The target is a response regulator receiver protein from Thermobaculum terrenum. Its binding site combines a helical face with a neighbouring proline-rich loop, and the binder is a helical minibinder of 63 residues.

Target sequence: MTWSKAGSPRYHNILIVEDEAPFRKILARNLSKHGLRVLEADTVAAALRTIESENPDLLLLDIHLPDDTGWELLRVLQRRGVEIPTIVVTAVRVPEARRREFQPLAMLIKPFPLDALLHHILGEEVSNG

Starting binder: MSEDEEFVENLKYFLASDGGLKMLEENPNYGLIDEEDIEILKKYKDEETEEILKKLEEILKKQ

Computed backbone of the complex, before any changes:
């Protein structure tokens, strides 16, 4: 069964912001297999340019990036009045203040179950049964 | 390089990292690596992919 069966996925146009290319590519491959359009950026600067030109409807955002933190990306978006639902993906626990400040859809601590990510992106996928 | 070859190379680098193997172990039900991916690994057989397949088999046994 495919996710398109019951209806459209909740999000279609995903930007992965992640500097570790092997992980980013593996994740992008998995999301693409679900029929999603997947965009990739490896820095905050590249992500901002891609957001402006491609207008993704969901961010998968790693907080640790080489040019700045992913939190700064979110602050820039807030200052610009750009609202994009965001799933934070990170290796470290996140202070509660950051959760309150940015209110992401979800925060996934690496390593995480891929099904958890897909649930947020696709919505009502086939449950366990 | 084909997309399948790129996948195999990326997986090798990913699993060589400290976090990559742990991510795989936390997704033992093919969450990160599915059956199609396993068939690709079998197709591009070398010493590293054989080790990856062996590790996947061991992880699945802990089900």
């Amino acid at each position: 069964m495919t996710w398109s069966k019951a209806g459209s996925p909740r999000y279609h146009n995903i930007l992965i912001v992640e500097d570790e290319a092997p992980f980013r590519k593996i994740l992008a491959r998995n999301l693409s297999k679900h029929g999603l359009r997947v965009l990739e950026a490896d820095t905050v600067a590249a992500a901002l340019r891609t957001i402006e030109s491609e207008n993704p409807d969901l961010l998968l955002l790693d907080i640790h990036l080489p040019d700045d933190t992913g939190w700064e990306l979110l602050r820039v978006l807030q200052r610009r009045g750009v609202e994009i639902p965001t799933i934070v993906v990170t290796a470290v626990r996140v202070p509660e203040a950051r959760r309150r400040e940015f209110q992401p859809l979800a925060m996934l601590i690496k390593p995480f179950p891929l099904d958890a990510l897909l649930h947020h992106i696709l919505g009502e996928e086939v449950s366990n049964g | 390089m084909s997309e399948d070859e790129e996948f195999v190379e990326n997986l090798k680098y990913f699993l060589a990292s400290d976090g990559g193997l742990k991510m795989l172990e936390e997704n033992p039900n093919y969450g990160l690596i599915d059956e199609e991916d396993i068939e690709i690994l079998k197709k591009y057989k070398d010493e590293e992919t054989e080790e990856i397949l062996k590790k996947l088999e061991e992880i699945l046994k802990k089900q």

The target's helix presents nonpolar Pro22, Phe23 and Ile26 alongside Lys25, Arg29, Asn30, Lys33 and His34. Its loop runs through Pro111, Phe112 and Pro113 to Leu114. All structures and outcomes here are computed predictions, unverified by experiment. Each mutant is built from, and compared with, the best design so far, called the incumbent.

## Positions 31 and 32

Do Gly31→Phe and Leu32→Glu make a better or a worse binder? A far better one, by prediction, and it becomes the incumbent.

In the binder's central loop, Gly31 only grazed the target, whereas Phe31 lies against the target's Phe23 and Ile26. Glu32 gives up leucine's contact with Ile26 and keeps the backbone hydrogen bond to target Asn30. It also hydrogen-bonds to target His34 and touches Leu114, though it approaches the like-charged Asp115. Nonpolar burial and the new bond may both help, but their shares cannot be separated.

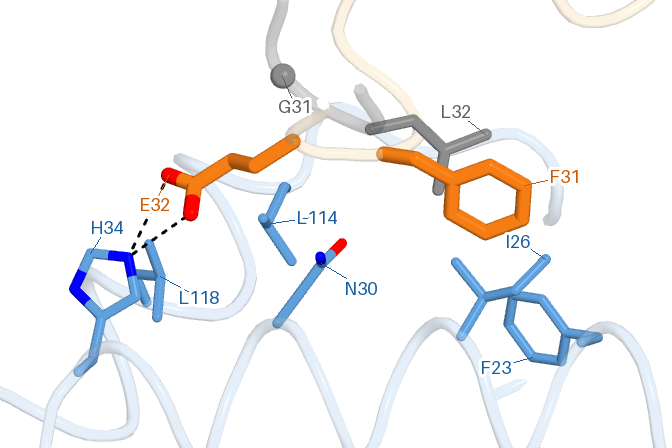
Gly31→Phe and Leu32→Glu, old side chains gray and new ones orange, with target Phe23, Ile26, Asn30 and His34 in blue. In every panel, a dashed line is a polar contact in that particular model; the description keeps to bonds found in a majority of the models.

## Position 31

What is the verdict on Phe31→Tyr? It is predicted to be severely detrimental.

The mutant has no reliable bound arrangement. Tyrosine adds only a hydroxyl, which suggests that the spot beside target Phe23 and Ile26 lacks room or a partner for a polar group.

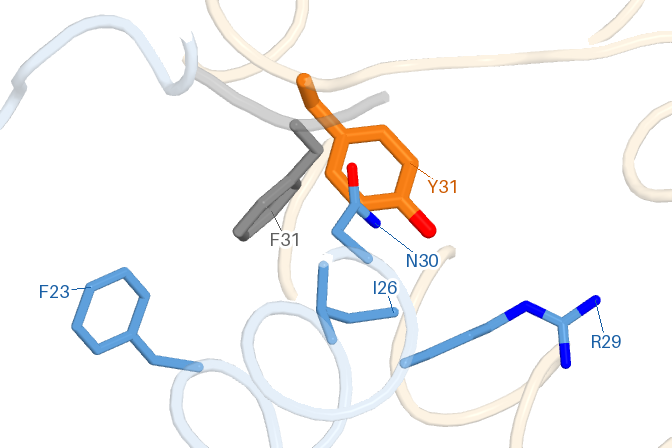
Phe31→Tyr beside target Phe23, Ile26, Arg29 and Asn30.

## Positions 7 and 11

How does a mutant with Phe7→Asn and Leu11→Glu compare with the incumbent? It probably underperforms.

These first-helix residues rested on target Arg29 and Ile26, respectively. The binder now docks differently, with Asn7 against target Pro95, and Glu11 hydrogen-bonded to Trp71 and salt-bridged to Arg98. Making both positions polar likely weakens the hold on the original site.

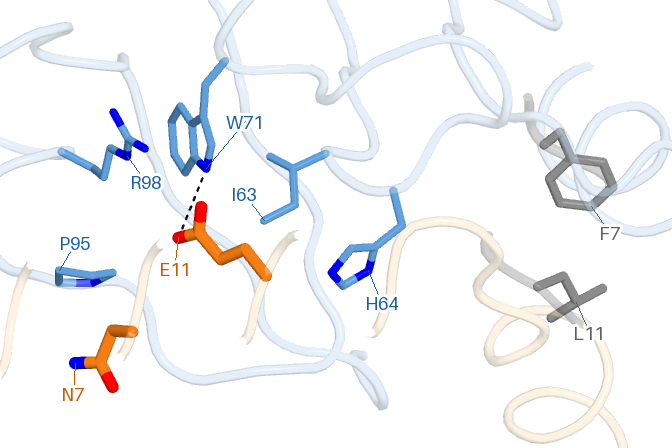
Phe7→Asn and Leu11→Glu with target Trp71, Pro95 and Arg98.

## Positions 10 and 32

Would Asn10→Phe with Glu32→Gln leave the binder better or worse? Far worse, the model predicts.

No convincing complex emerges. A bulky ring may crowd target Pro22 and Lys25, where Asn10 sat, and neutral glutamine may pair less well with target His34. Either could be responsible.

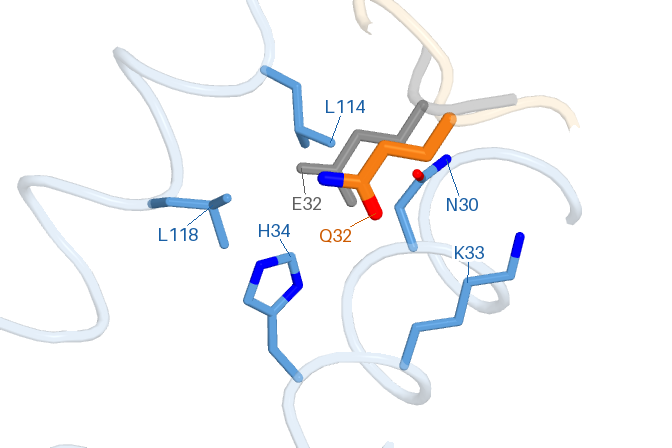
Glu32→Gln near target Asn30, His34 and Leu114.

## Position 10

And the verdict on Asn10→Val alone? The prediction is detrimental.

Valine retains the contacts with target Pro22 and Lys25 and adds Ile26, but the binder's Leu11 loses Ile26. The branched side chain may merely displace its neighbour, and it also suits helices poorly.

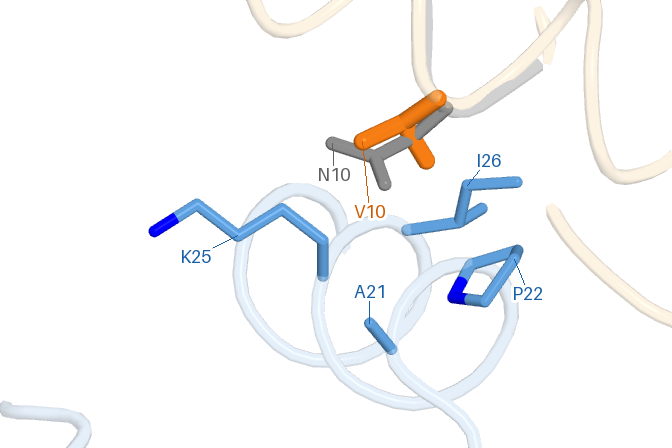
Asn10→Val against target Pro22, Lys25 and Ile26.

## Returning to 31 and 32

How do Phe31→His and Glu32→Met measure up? They probably fall far short of the incumbent.

The model cannot place this mutant with confidence. Histidine brings polarity to target Phe23 and Ile26, as tyrosine did, while methionine cannot reproduce glutamate's hydrogen bond to target His34. Both are plausible costs.

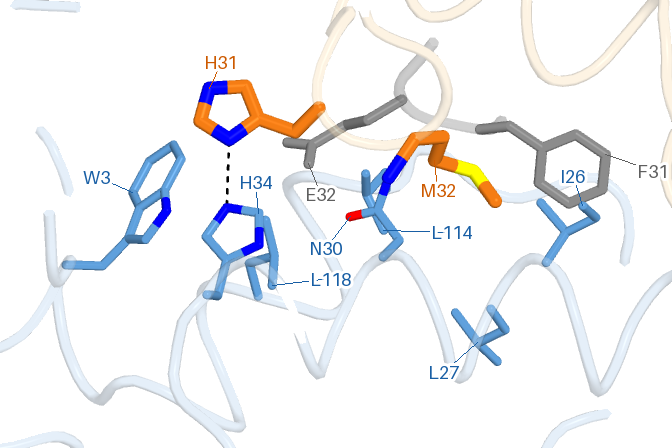
Phe31→His and Glu32→Met near target Ile26, Asn30, His34 and Leu114.

## Positions 11 and 36

Is the binder better or worse with Leu11→Val and Glu36→Trp? The computed answer is worse.

The shorter Val11 still reaches target Ile26. In the binder's third helix, Trp36 forfeits a salt bridge to target Lys33 and only brushes Arg29. That lost charge pair is a likely cost, though valine may contribute.

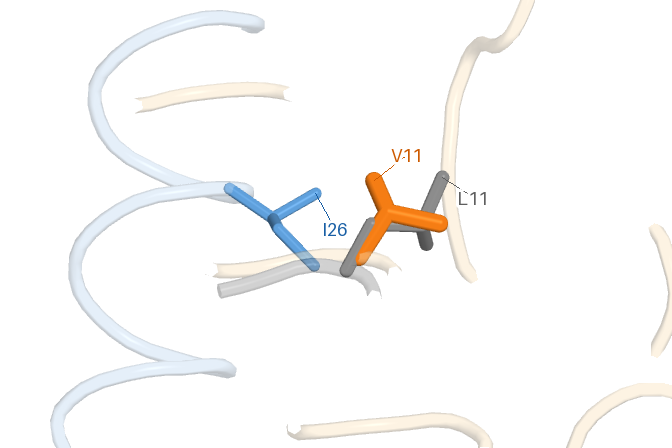
Leu11→Val beside target Ile26.

## Positions 4 and 10

What should we make of Asp4→Trp with Asn10→Lys? The pair is expected to be strongly detrimental.

The binder's placement becomes uncertain. Asp4 had no lasting target contact, while Lys10 would put positive charge beside target Lys25. Repulsion is a reasonable guess, but the tryptophan cannot be excluded.

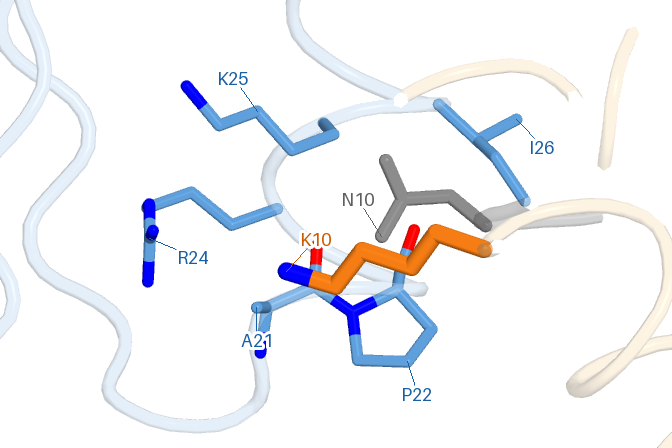
Asn10→Lys near target Pro22, Arg24, Lys25 and Ile26.

## Positions 32 and 49

Where do Glu32→Pro and Thr49→Val stand against the incumbent? Probably far behind.

No dependable docking is found. Thr49, in the fourth helix, has no stable target contact, so suspicion leans toward proline, which restricts the loop's backbone and removes the side-chain bond to target His34.

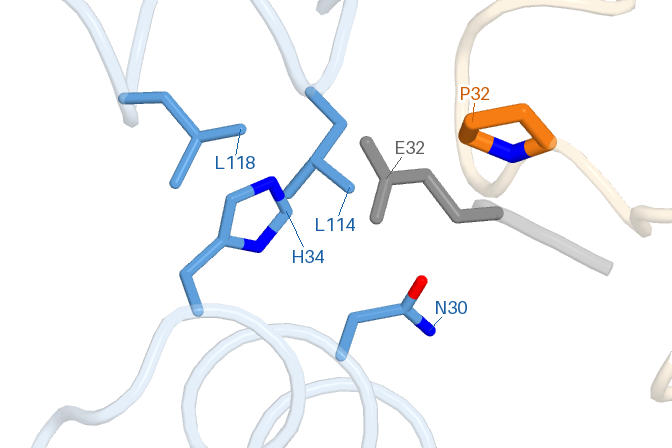
Glu32→Pro near target Asn30, His34 and Leu114.

## Position 27

Does Asn27→Asp give a better or a worse binder? A much worse one is predicted.

Asn27 lay against target Pro111, but aspartate just skims Pro113. Elsewhere, the binder's Asn29 loses target Pro113, Tyr30 loses Phe23, and Glu6 loses its salt bridge to Lys25. New contacts, including binder Phe14 with target Phe23, apparently fail to compensate. A charge beside these nonpolar prolines may unsettle the binder's loop.

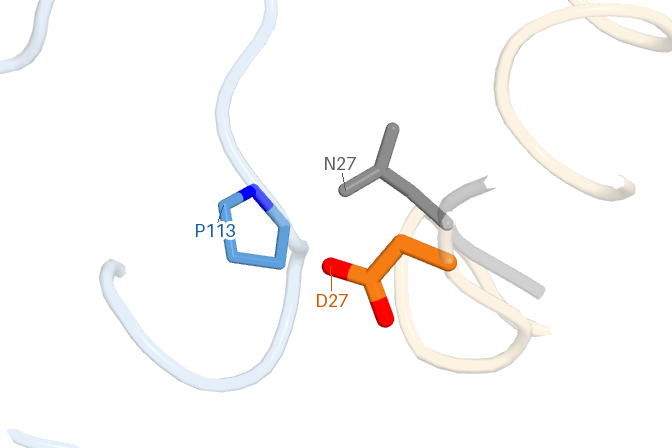
Asn27→Asp beside target Pro113.

## Positions 23 and 29

What is the verdict on Met23→Ile with Asn29→Lys? Beneficial, by prediction, so this mutant becomes the incumbent.

Ile23, in the second helix, meets target Pro111 as methionine did. Lys29, in the loop, preserves both the packing against target Pro113 and the backbone hydrogen bond with Leu114. These unchanged contacts do not explain the gain, and neither mutation can claim it alone.

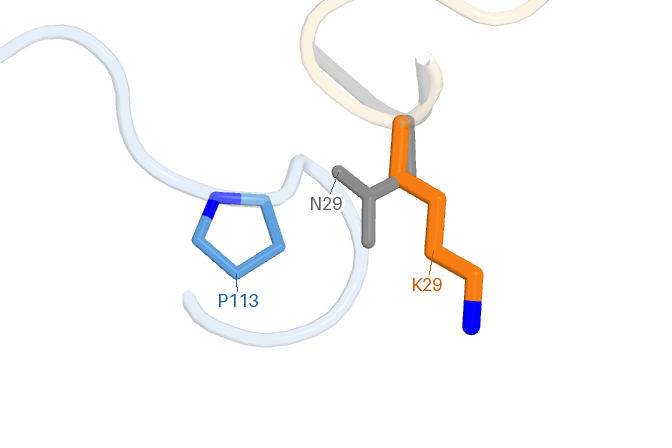
Asn29→Lys beside target Pro113.

## Position 30

How does Tyr30→Lys fare against the incumbent? It probably performs far worse.

The binder's Tyr30 spans target Phe23, Pro111 and Phe112, linking both parts of the site. With lysine, no trustworthy complex is predicted, presumably because a flexible, charged chain cannot replace a broad ring in this nonpolar patch.

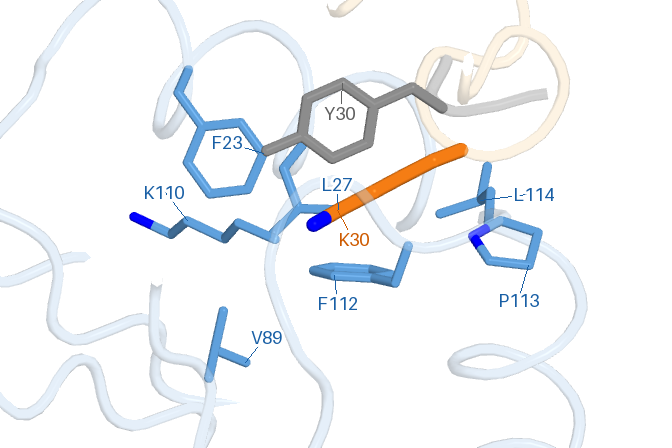
Tyr30→Lys near target Phe23, Lys110, Phe112 and Pro113.

## Position 38

Is Ile38→Leu a change for better or worse? Neither, as the predicted binding stays comparable, and the incumbent remains.

This third-helix position makes no persistent target contact with either residue, so a conservative swap plausibly matters little.

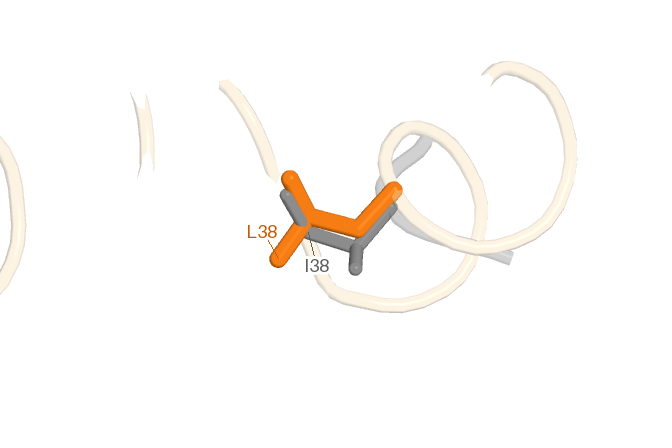
Ile38→Leu, with no target residue close enough to draw.

## Positions 6 and 14

What about Glu6→Asn with Phe14→Leu? The modelled effect is detrimental.

Leu14 packs against target Phe23 and Ile26, whereas phenylalanine only lightly touched Pro22 and Ile26. However, Asn6 loses both the packing and the salt bridge with target Lys25. That loss may outweigh the added nonpolar contact.

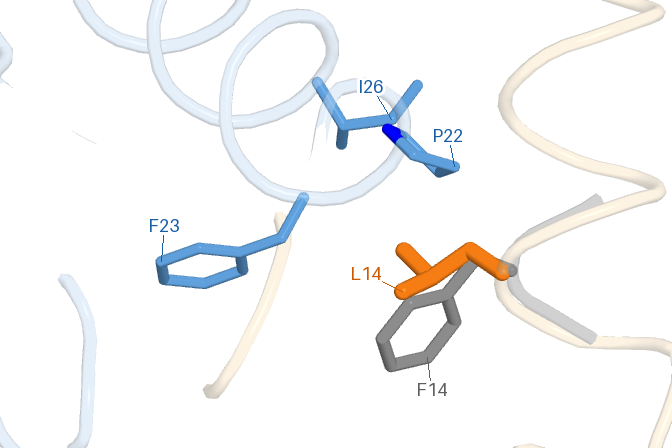
Phe14→Leu beside target Pro22, Phe23 and Ile26.

## Positions 3 and 6

How do Glu3→Asp and Glu6→Phe compare with the incumbent? They probably do far worse.

The model settles on no clear binding mode. Glu3 hardly reached target Arg29, so the likelier cause is Phe6, which cannot form a salt bridge with target Lys25. Neither mutation is tested alone.

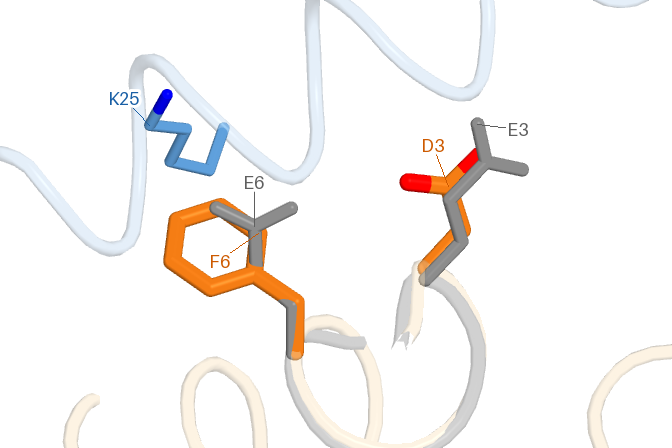
Glu3→Asp and Glu6→Phe with target Lys25.

## Position 13

Does Tyr13→Ala make a better or a worse binder? A better one, in the model, and it becomes the incumbent.

Alanine still touches target Pro22, so the contacts leave the gain unexplained. Perhaps a methyl group suffices here, while alanine's strong helical preference steadies the first helix.

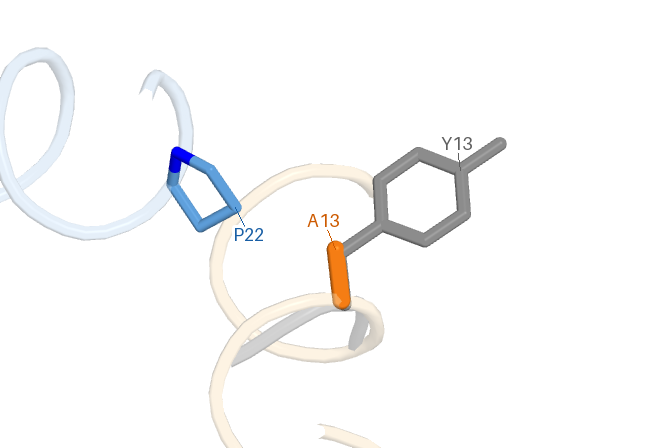
Tyr13→Ala beside target Pro22.

## What the target wants

The best design carries Tyr13→Ala, Met23→Ile, Asn29→Lys, Gly31→Phe and Leu32→Glu. It is predicted to bind far better than the starting design, with a confidently modelled interface.

Final binder: MSEDEEFVENLKAFLASDGGLKILEENPKYFEIDEEDIEILKKYKDEETEEILKKLEEILKKQ

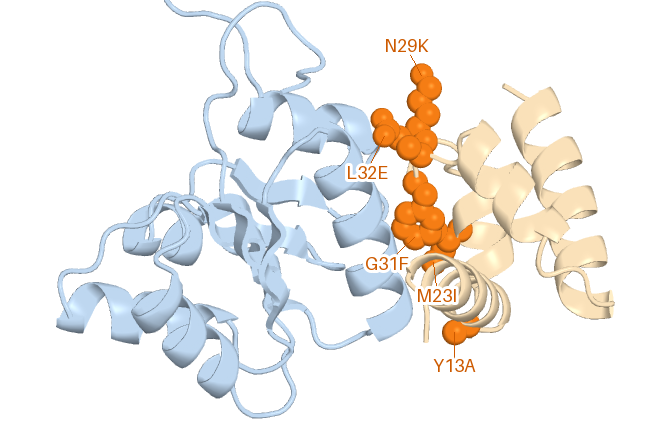
The final complex, target pale blue and binder pale orange, with side chains that differ from the start as orange spheres.

The predictions favor an aromatic centre in the binder's loop: Tyr30 against target Phe23, Pro111 and Phe112, and Phe31 against target Phe23 and Ile26. Around it, they favor neutral Asn27 and nonpolar Ile23 at target Pro111, Lys29 at Pro113 and Leu114, and Glu32 at His34, although only Asn27 among these is tested alone.

In the binder's first helix, they favor nonpolar Phe7 and Leu11, asparagine at 10 and a small alanine at 13. Acidic residues appear to suit the target's basic rim, with binder Glu6 pairing with Lys25, and Asp34, Glu36 and Asp37 gathering at Lys33 and Arg29.

The predictions argue against charge at binder positions 27 and 30, a hydroxyl on the ring at 31, and giving up salt bridges for extra nonpolar bulk.